Designing a minibinder against bacterial IF-3

How can a small helical protein grip a surface where greasy patches sit among charged side chains? This site on bacterial translation initiation factor IF-3 poses that problem, with exposed hydrophobic residues bordered by lysines, arginines and a glutamate. All structures and effects on binding here are computed by a model, and none is measured.

The target sequence is: MAQFTRVNYKIRVPQVRVLDSNGNMLGVMQTREAQHLADSRGLDLVEITPNAVPPVCKIMDYGKFKYEESIRAKQARKSQKVQKVKEIKFHPGTDTNDFNYKLNQIRDFIKDGCKVKLTLQYRGRENAHRELGEDVINRVLEELKDECFVEQAPKTLGRILGALIGPPRKNAPKPPRPPAPSKDDATGGGIRITVN

The starting binder, 78 residues long, is: SLEMKFDKAIYIYMFGKEDLKYSLSEFQKKMKGYSKEEIIEIIEEILEEVDPEDFDNDEEEYENFKEFLEDFIELINQ

Structure prediction before any mutation:
């Protein structure tokens, strides 16, 4: 009930208090008269305060308002420099050579500043073995854990497993200062993470 | 088939649910060769057949997907 805005013919009270599209008070009038006024302006009569006596309505383009609010919200999340998005497709049975080729493609795209969609579509009997596809995508993320930022974690919807990754973020965690190591701290020189 | 068209709709939802115009343009590319009216009919058929089980019984995701497709119909009709 509280979520439902009455518009036009759904406003059934006999009288309403009306605001114009600029917010100026037009006064109390019969709902029929208010509707006629909205129609003559090519707009809608929208009930904004249903609990008032009489209810308060505004003459406005309701469809445009809802559309613009939806666009504003979506554009705020996408208001950045134009960034290319690439797609790399995998199979649950991707062999080692194909995997490594695609991994290198992903690295090149990330280096170029692109975001990369990682996708896998289960087909036929593959849908009964979703762990195989999850293993492939998780392996990609593990191989790239220091080279990318996970924008969207892997998720399966229907028969599609998808993830989104992009260039690394500058706020990556600094490694802790190593405790006095007493064991096989691996490997000639490959382990150290540069602090700023 | 309807299964293939459903998979295309899922893909677009997964990556494009936050930008409806972009998502519609991508969906139309995947549905190349279909008229505007045919695309609406396909979306309506998907809406009739989709089930919470397609989303591992995540009813919120199921409802979000349906709402996304309903918004497509509205956008196409503009």
């Amino acid at each position: 009930m509280a979520q439902f805005t009455r518009v036009n013919y759904k406003i059934r009270v006999p009288q309403v208090r009306v605001l114009d599209s600029n917010g100026n008070m037009l006064g109390v009038m019969q709902t029929r008269e208010a509707q006629h006024l909205a129609d003559s302006r090519g707009l809608d009569l929208v009930e904004i305060t249903p609990n008032a006596v009489p209810p308060v309505c505004k003459i406005m383009d309701y469809g445009k308002f809802k559309y613009e609010e939806s666009i504003r919200a979506k554009q705020a999340r996408k208001s950045q420099k134009v960034q290319k998005v690439k797609e790399i497709k995998f199979h649950p049975g991707t062999d080692t050579n194909d995997f490594n080729y695609k991994l290198n493609q992903i690295r090149d795209f990330i280096k170029d500043g692109c975001k990369v969609k990682l996708t896998l579509q289960y087909r036929g009997r593959e849908n009964a073995h979703r762990e195989l596809g999850e293993d492939v995508i998780n392996r990609v993320l593990e191989e790239l854990k220091d080279e990318c930022f996970v924008e969207q974690a892997p998720k399966t919807l229907g028969r599609i497993l998808g993830a989104l990754i992009g260039p690394p973020r500058k706020n990556a965690p600094k490694p802790p200062r190593p405790p006095a190591p007493s064991k096989d701290d691996a490997t000639g020189g490959g382990i150290r993470i540069t602090v700023n | 088939s309807l299964e293939m068209k459903f998979d295309k709709a899922i893909y677009i939802y997964m990556f494009g649910k936050e930008d409806l115009k972009y998502s519609l343009s991508e969906f139309q590319k995947k549905m190349k060769g279909y008229s505007k009216e045919e695309i609406i009919e396909i979306i309506e058929e998907i809406l009739e057949e989709v089930d919470p089980e397609d989303f591992d019984n995540d009813e919120e995701e199921y409802e979000n997907f349906k709402e996304f497709l309903e918004d497509f119909i509205e956008l196409i009709n503009q």

At the outset, the binder's first helix lies against the target's strands, with binder I10 and M14 on target L157 and I160, and binder F15 on target K117, T119 and G162. Each trial makes replacements in the incumbent, the best binder so far, and is judged against it.

The first trial is D54→N, in a binder loop whose backbone hydrogen-bonds to that of target G158. Does it weaken predicted binding? No, predicted binding is far stronger, and the variant becomes the incumbent. The binder shifts on the target but keeps the same backbone bond, so this contact does not explain why removing the charge helps.

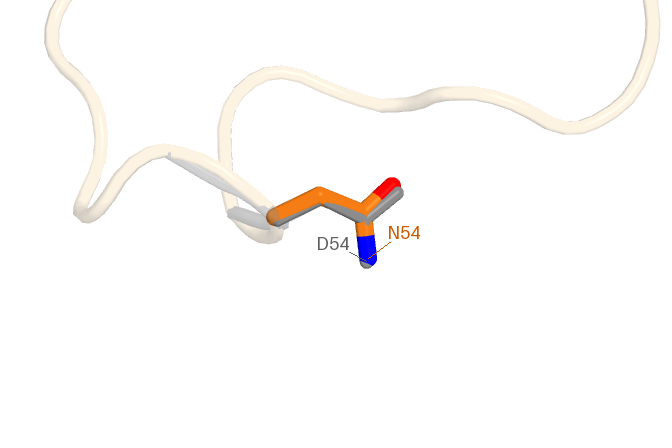
Overlay of D54→N, with no target residue near enough to draw; close-ups show old side chains in gray, new ones in orange and target residues in blue. These views use one predicted model apiece and draw its polar contacts as dashes; the text counts only contacts that most of the models share.

Binder Y13, in the first helix, rests against target L157. Is Y13→F bad news for binding? Yes, predicted binding suffers, and Y13 stays. The phenylalanine, which lacks only the hydroxyl, still meets L157, and binder F55 joins it as the binder repositions. Nothing in these contacts accounts for the decline.

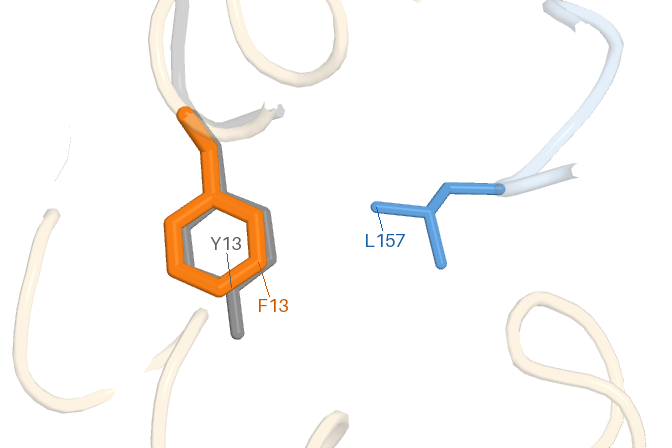
Y13→F beside target L157.

Next come I10→R, Y11→Q and E61→L. Binder I10 covers target L157 and I160, and Y11 now hydrogen-bonds to target E87 and K117. E61, in the fourth helix, forms a salt bridge with target K155 and leans on L157. Would these replacements mature affinity? No, predicted affinity erodes sharply, and they are dropped. The model finds no dependable placement for the binder. Arginine on a greasy patch is plausibly costly, but any of the three could contribute.

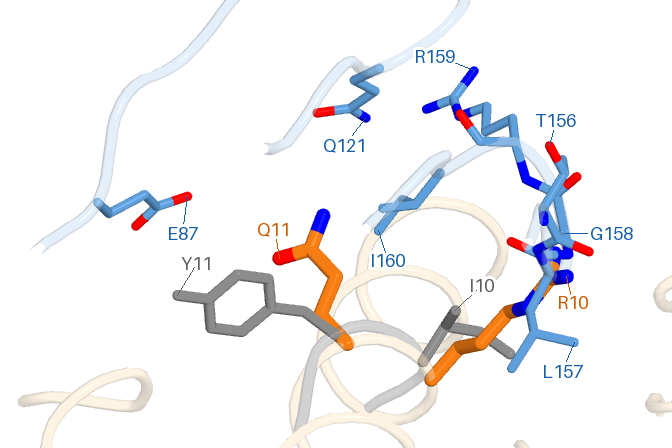
Overlay of I10→R and Y11→Q near target E87, L157 and I160.

Y13→F, at the contact with target L157, is now combined with E18→Q in a loop and D71→T in the fourth helix, where neither acid has a lasting target partner. Could this boost binding? No, predicted binding drops steeply, and the incumbent stands. The binder shifts, F13 and F55 touch target L157, and Q18 and T71 remain unengaged. Binder K17 leaves the like charge of target K155, which ought to help, so the loss is unexplained.

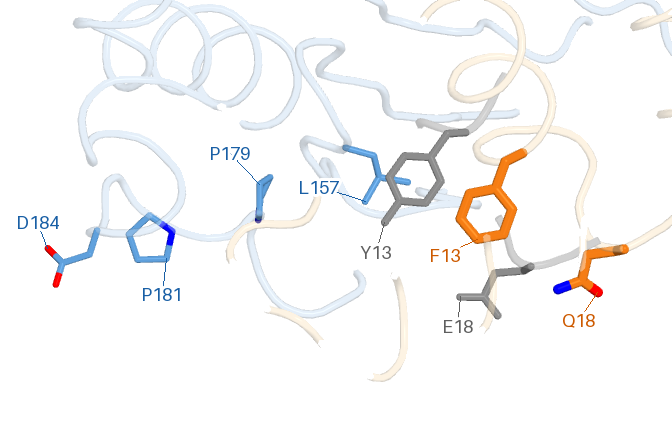
Y13→F and E18→Q with target L157, P179, P181 and D184.

The next trial joins K17→G to E18→Q and D71→T, changing the loop lysine near target K155 and the two unpartnered acids. Would a colleague be right to expect weaker binding? No, the model favors this variant, and all three replacements carry forward.

The binder settles differently. G17 grazes target A2, while Q18 lies against target A2 and Q3 and hydrogen-bonds to the Q3 backbone. T71 hydrogen-bonds to target K66. Binder Y13 and G16 engage target M1, and the backbone of binder M14 bonds to target Q152, although binder E3 loses its salt bridge to target R159. Glycine may relieve repulsion and let the loop accommodate the target's N-terminus, but it is never tested alone.

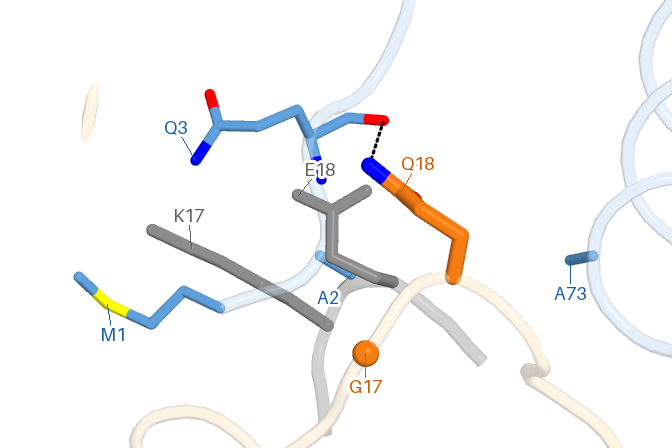
Overlay of K17→G and E18→Q near target M1, A2, Q3 and A73.

Q28→I and K30→E in the second helix, with I42→L in the third, alter residues that make no regular contact with the target. Does binding suffer? No, the prediction is about level, and the incumbent is kept. The new side chains also stay out of the interface, which probably explains the tolerance, although some polar contacts lapse elsewhere, including binder D56 with target R130.

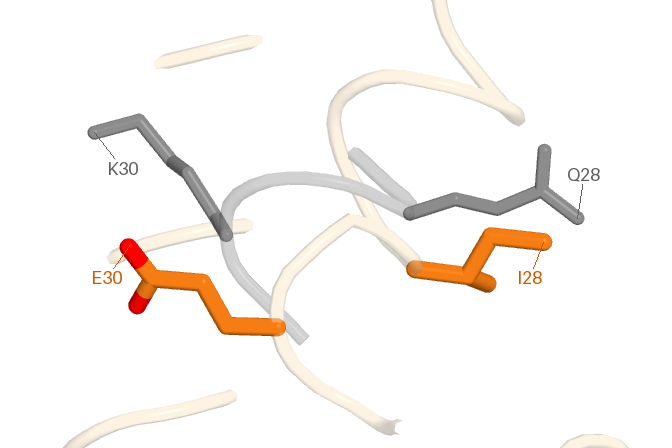
Q28→I and K30→E, with no target residue near enough to draw.

Q28→I and I42→L, both off the interface, now accompany E61→L, at the glutamate touching target K155 and L157. Is this an affinity-maturing set? No, computed affinity falls greatly, and the set is discarded. No reliable complex emerges. Because I28 and L42 were just tolerated, suspicion falls on position 61.

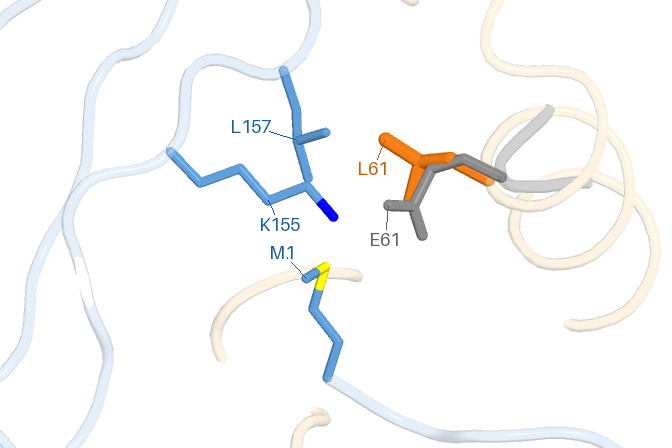
Overlay of E61→L near target M1, K155 and L157.

Binder Y13 touches both target M1 and L157 in the present incumbent. Could Y13→F alone strengthen binding here? No, predicted binding stays about the same, and the tyrosine remains. F13 keeps both partners. Binder E3 regains its salt bridge to target R159, while binder E61 slips off target L157 and binder N64 loses a hydrogen bond to target A2. The earlier penalty for phenylalanine apparently depends on its surroundings.

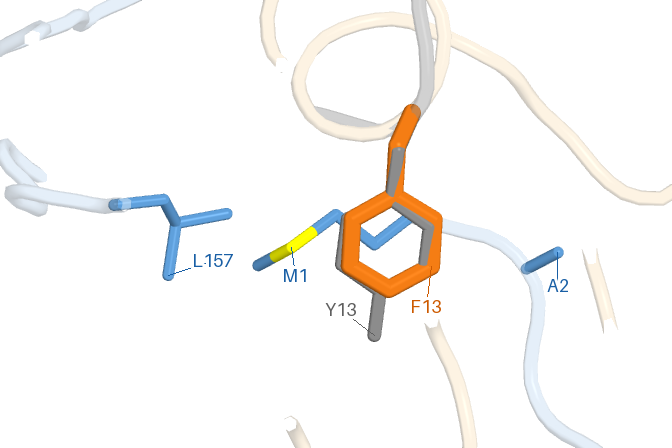
Y13→F beside target M1, A2 and L157.

Now consider D19→W, L20→M and F68→W. Binder D19, in the loop, lies against target A73, K74 and R77 on a helix. L20, in the second helix, touches target F4, and F68, in the fourth, touches target A2 and F4. Will this variant bind more poorly? Yes, far more poorly by prediction, and it is set aside. The model cannot dock it convincingly. The tryptophans may crowd the site, and an acid is lost beside basic target residues, but these effects cannot be separated.

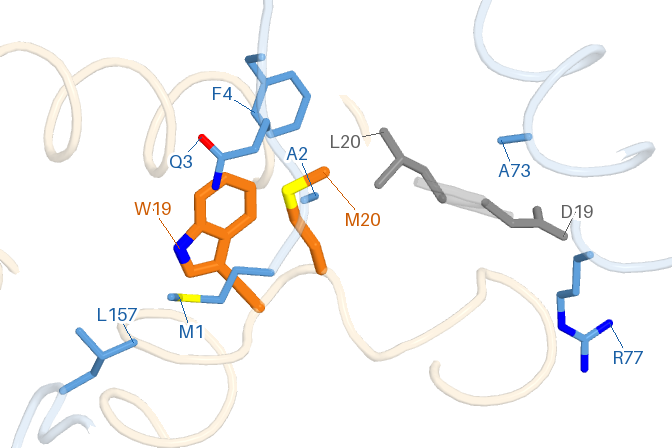
Overlay of D19→W and L20→M near target F4, A73 and R77.

E3→Q, D7→S and E61→Q neutralize three binder acids. In the first helix, E3 only brushes target R159, while D7 forms a salt bridge with it and hydrogen-bonds to target Q121. E61 contacts target K155 and L157. Is this bad news? Yes, predicted binding suffers badly, and the acids stay. The binder's placement becomes uncertain, plausibly because several attractions to a basic surface vanish together.

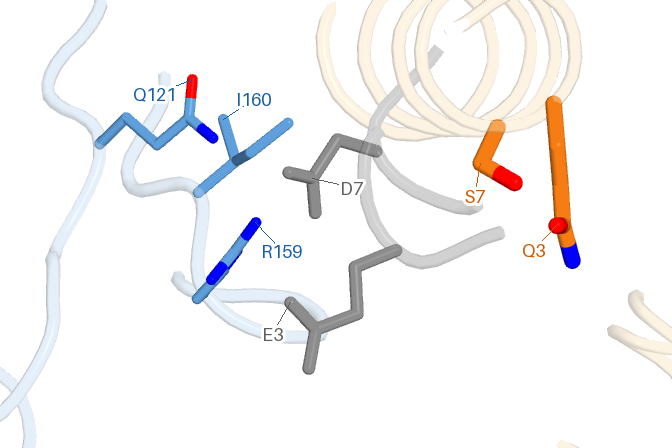
Overlay of E3→Q and D7→S near target Q121, R159 and I160.

E61→L now comes alone, replacing the glutamate that pairs with target K155 and rests on L157. Would it improve affinity? No, modelled affinity declines sharply, and the incumbent holds. No trustworthy bound arrangement is found. The single replacement suffices to do this, suggesting that this incumbent relies on the salt bridge.

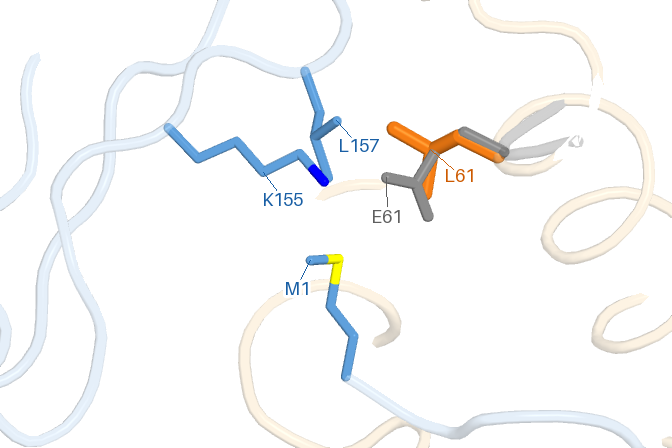
Overlay of E61→L beside target M1, K155 and L157.

Y13→I, F15→Y and D19→E follow. Binder Y13 meets target M1 and L157, F15 sits on target K117, T119 and G162, and D19 lies along target A73, K74 and R77. Could these raise binding? No, expected binding is much lower, and none is kept. The model settles on no clear complex. Losing the ring at 13, adding a hydroxyl at 15 or lengthening the acid at 19 could each spoil a close fit.

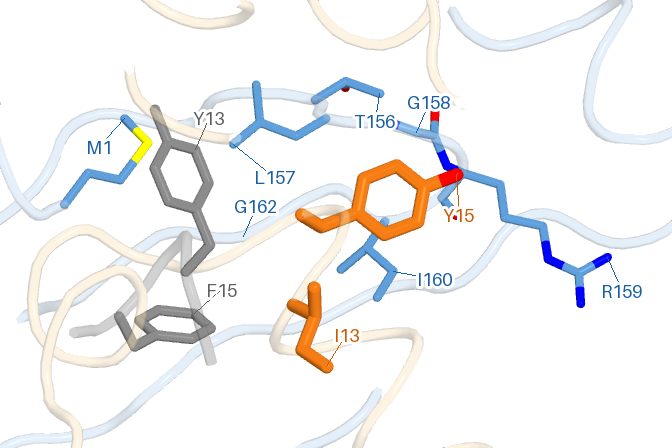
Overlay of Y13→I and F15→Y near target M1, L157, I160 and G162.

Y11→W is tried with E63→S and E74→H, both in the fourth helix. Binder Y11 hydrogen-bonds to target E87 and K117, E63 skims target K10, and E74 forms a salt bridge with target K66. Is weaker binding to be expected? Yes, the prediction is far weaker, and the incumbent stays. W11 rests on target I160 instead, while S63 and H74 find no stable partners. Binder M14 also loses its bond to target Q152. The new packing probably cannot repay the combined polar losses.

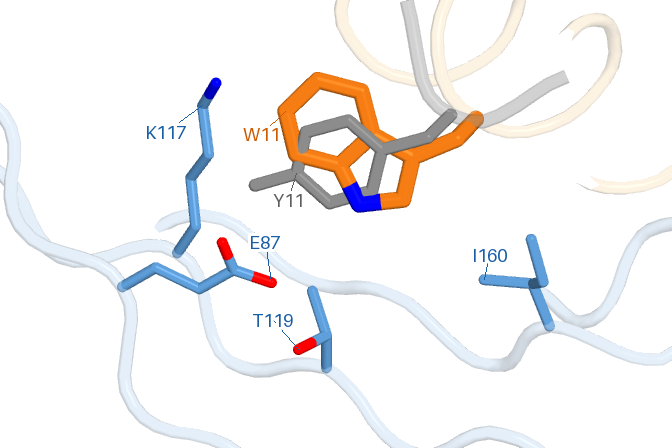
Y11→W with target E87, K117, T119 and I160.

Another trial combines Y13→F, E44→K and E61→L. Binder Y13 touches target M1 and L157, E44 in the third helix has no regular target contact, and E61 engages target K155 and L157. Does this hurt binding? No, predicted binding rises, and the variant becomes the incumbent.

F13 keeps its partners, K44 stays off the interface, and L61 rests against target K155, presumably on its hydrocarbon stem. Binder E3 recovers its salt bridge to target R159, while binder N64 and E67 lose hydrogen bonds. On the same incumbent, Y13→F alone was neutral and E61→L alone very damaging in the model. The benefit therefore seems to depend on the combination, in a way the contacts do not explain.

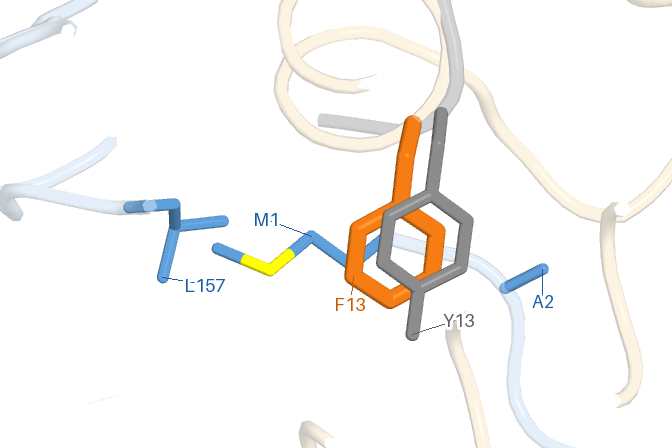
Y13→F next to target M1, A2 and L157.

E3→K, D7→W and G17→E alter the two binder acids paired with target R159, of which D7 also bonds to target Q121, and the glycine grazing target A2. Would they mature affinity? No, computed affinity plunges, and they are rejected. The model offers no credible docking. Lysine may repel R159, tryptophan cannot form a salt bridge, and glutamate may crowd the loop, though no single cause is isolated.

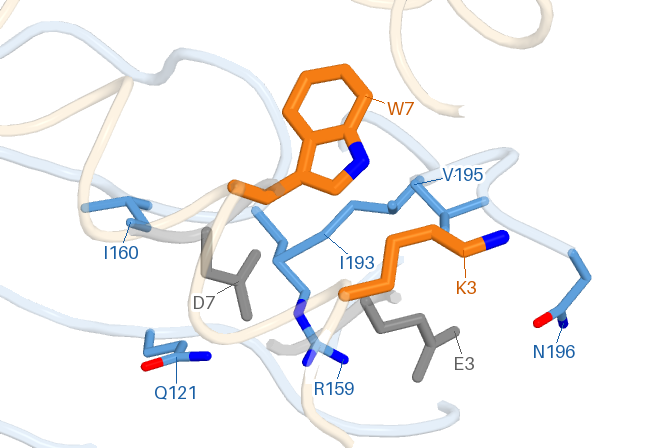
Overlay of E3→K and D7→W near target Q121, R159 and I160.

I10→F, F13→Y and M14→N all fall in the first helix. All three original residues touch target L157, with I10 and M14 also on target I160, and F13 on target M1. M14 further contacts target G162 and, through its backbone, Q152. Could this boost binding? No, predicted binding falls heavily, and the incumbent remains. The complex is left unresolved. Polar asparagine and a bulkier ring at 10 may suit the greasy patch poorly, and restoring tyrosine may undo the combination that accommodates L61.

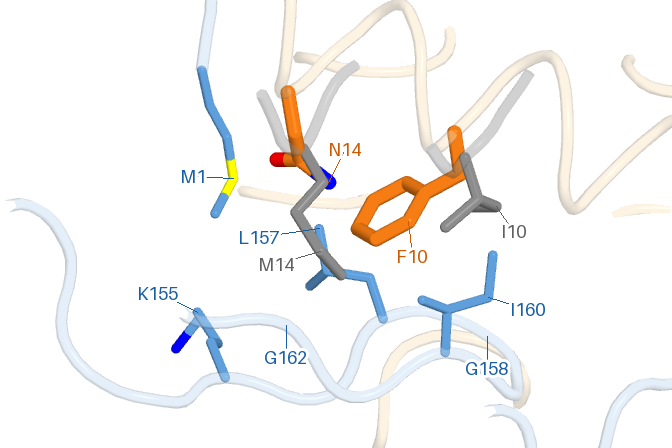
Overlay of I10→F and M14→N near target L157, I160 and G162.

The best design overall carries Y13→F, K17→G, E18→Q, E44→K, D54→N, E61→L and D71→T. It has a confidently modelled interface and is predicted to bind far better than the starting binder.

Its sequence is: SLEMKFDKAIYIFMFGGQDLKYSLSEFQKKMKGYSKEEIIEIIKEILEEVDPENFDNDEELYENFKEFLETFIELINQ

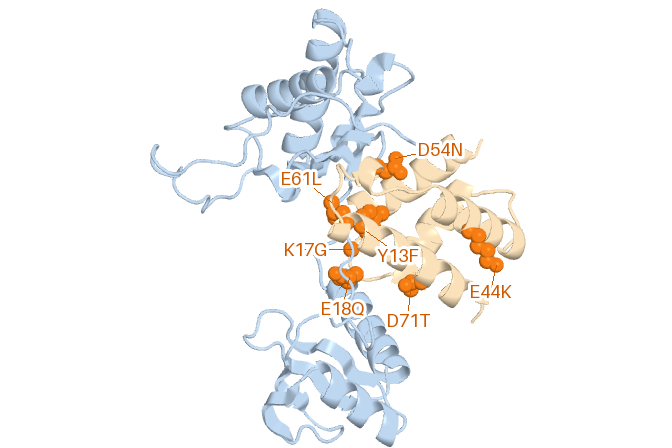
The final complex, with the target in pale blue, the binder in pale orange and side chains that differ from the start as orange spheres.

What does this target want? The predictions favor a hydrophobic first helix, with binder I10 and M14 over target L157 and I160, an aromatic ring at 13, and F15 against target K117, T119 and G162. Around it they favor polar partners: binder Y11 for target E87 and K117, and acids at binder 3 and 7 for target R159, at 19 for target R77 and at 74 for target K66. Binder G17, Q18, L20 and F68 cradle the target's N-terminus. Most of these preferences rest on grouped replacements, whereas the advantage of asparagine over aspartate at binder 54 is seen in isolation.

The predictions discourage polar or charged residues over the greasy patch, extra bulk at close contacts, and stripping the acids that face target R159. At binder 61 they favor glutamate opposite target K155, with leucine succeeding only alongside F13 and K44, so a replacement needs judging in the design that will carry it.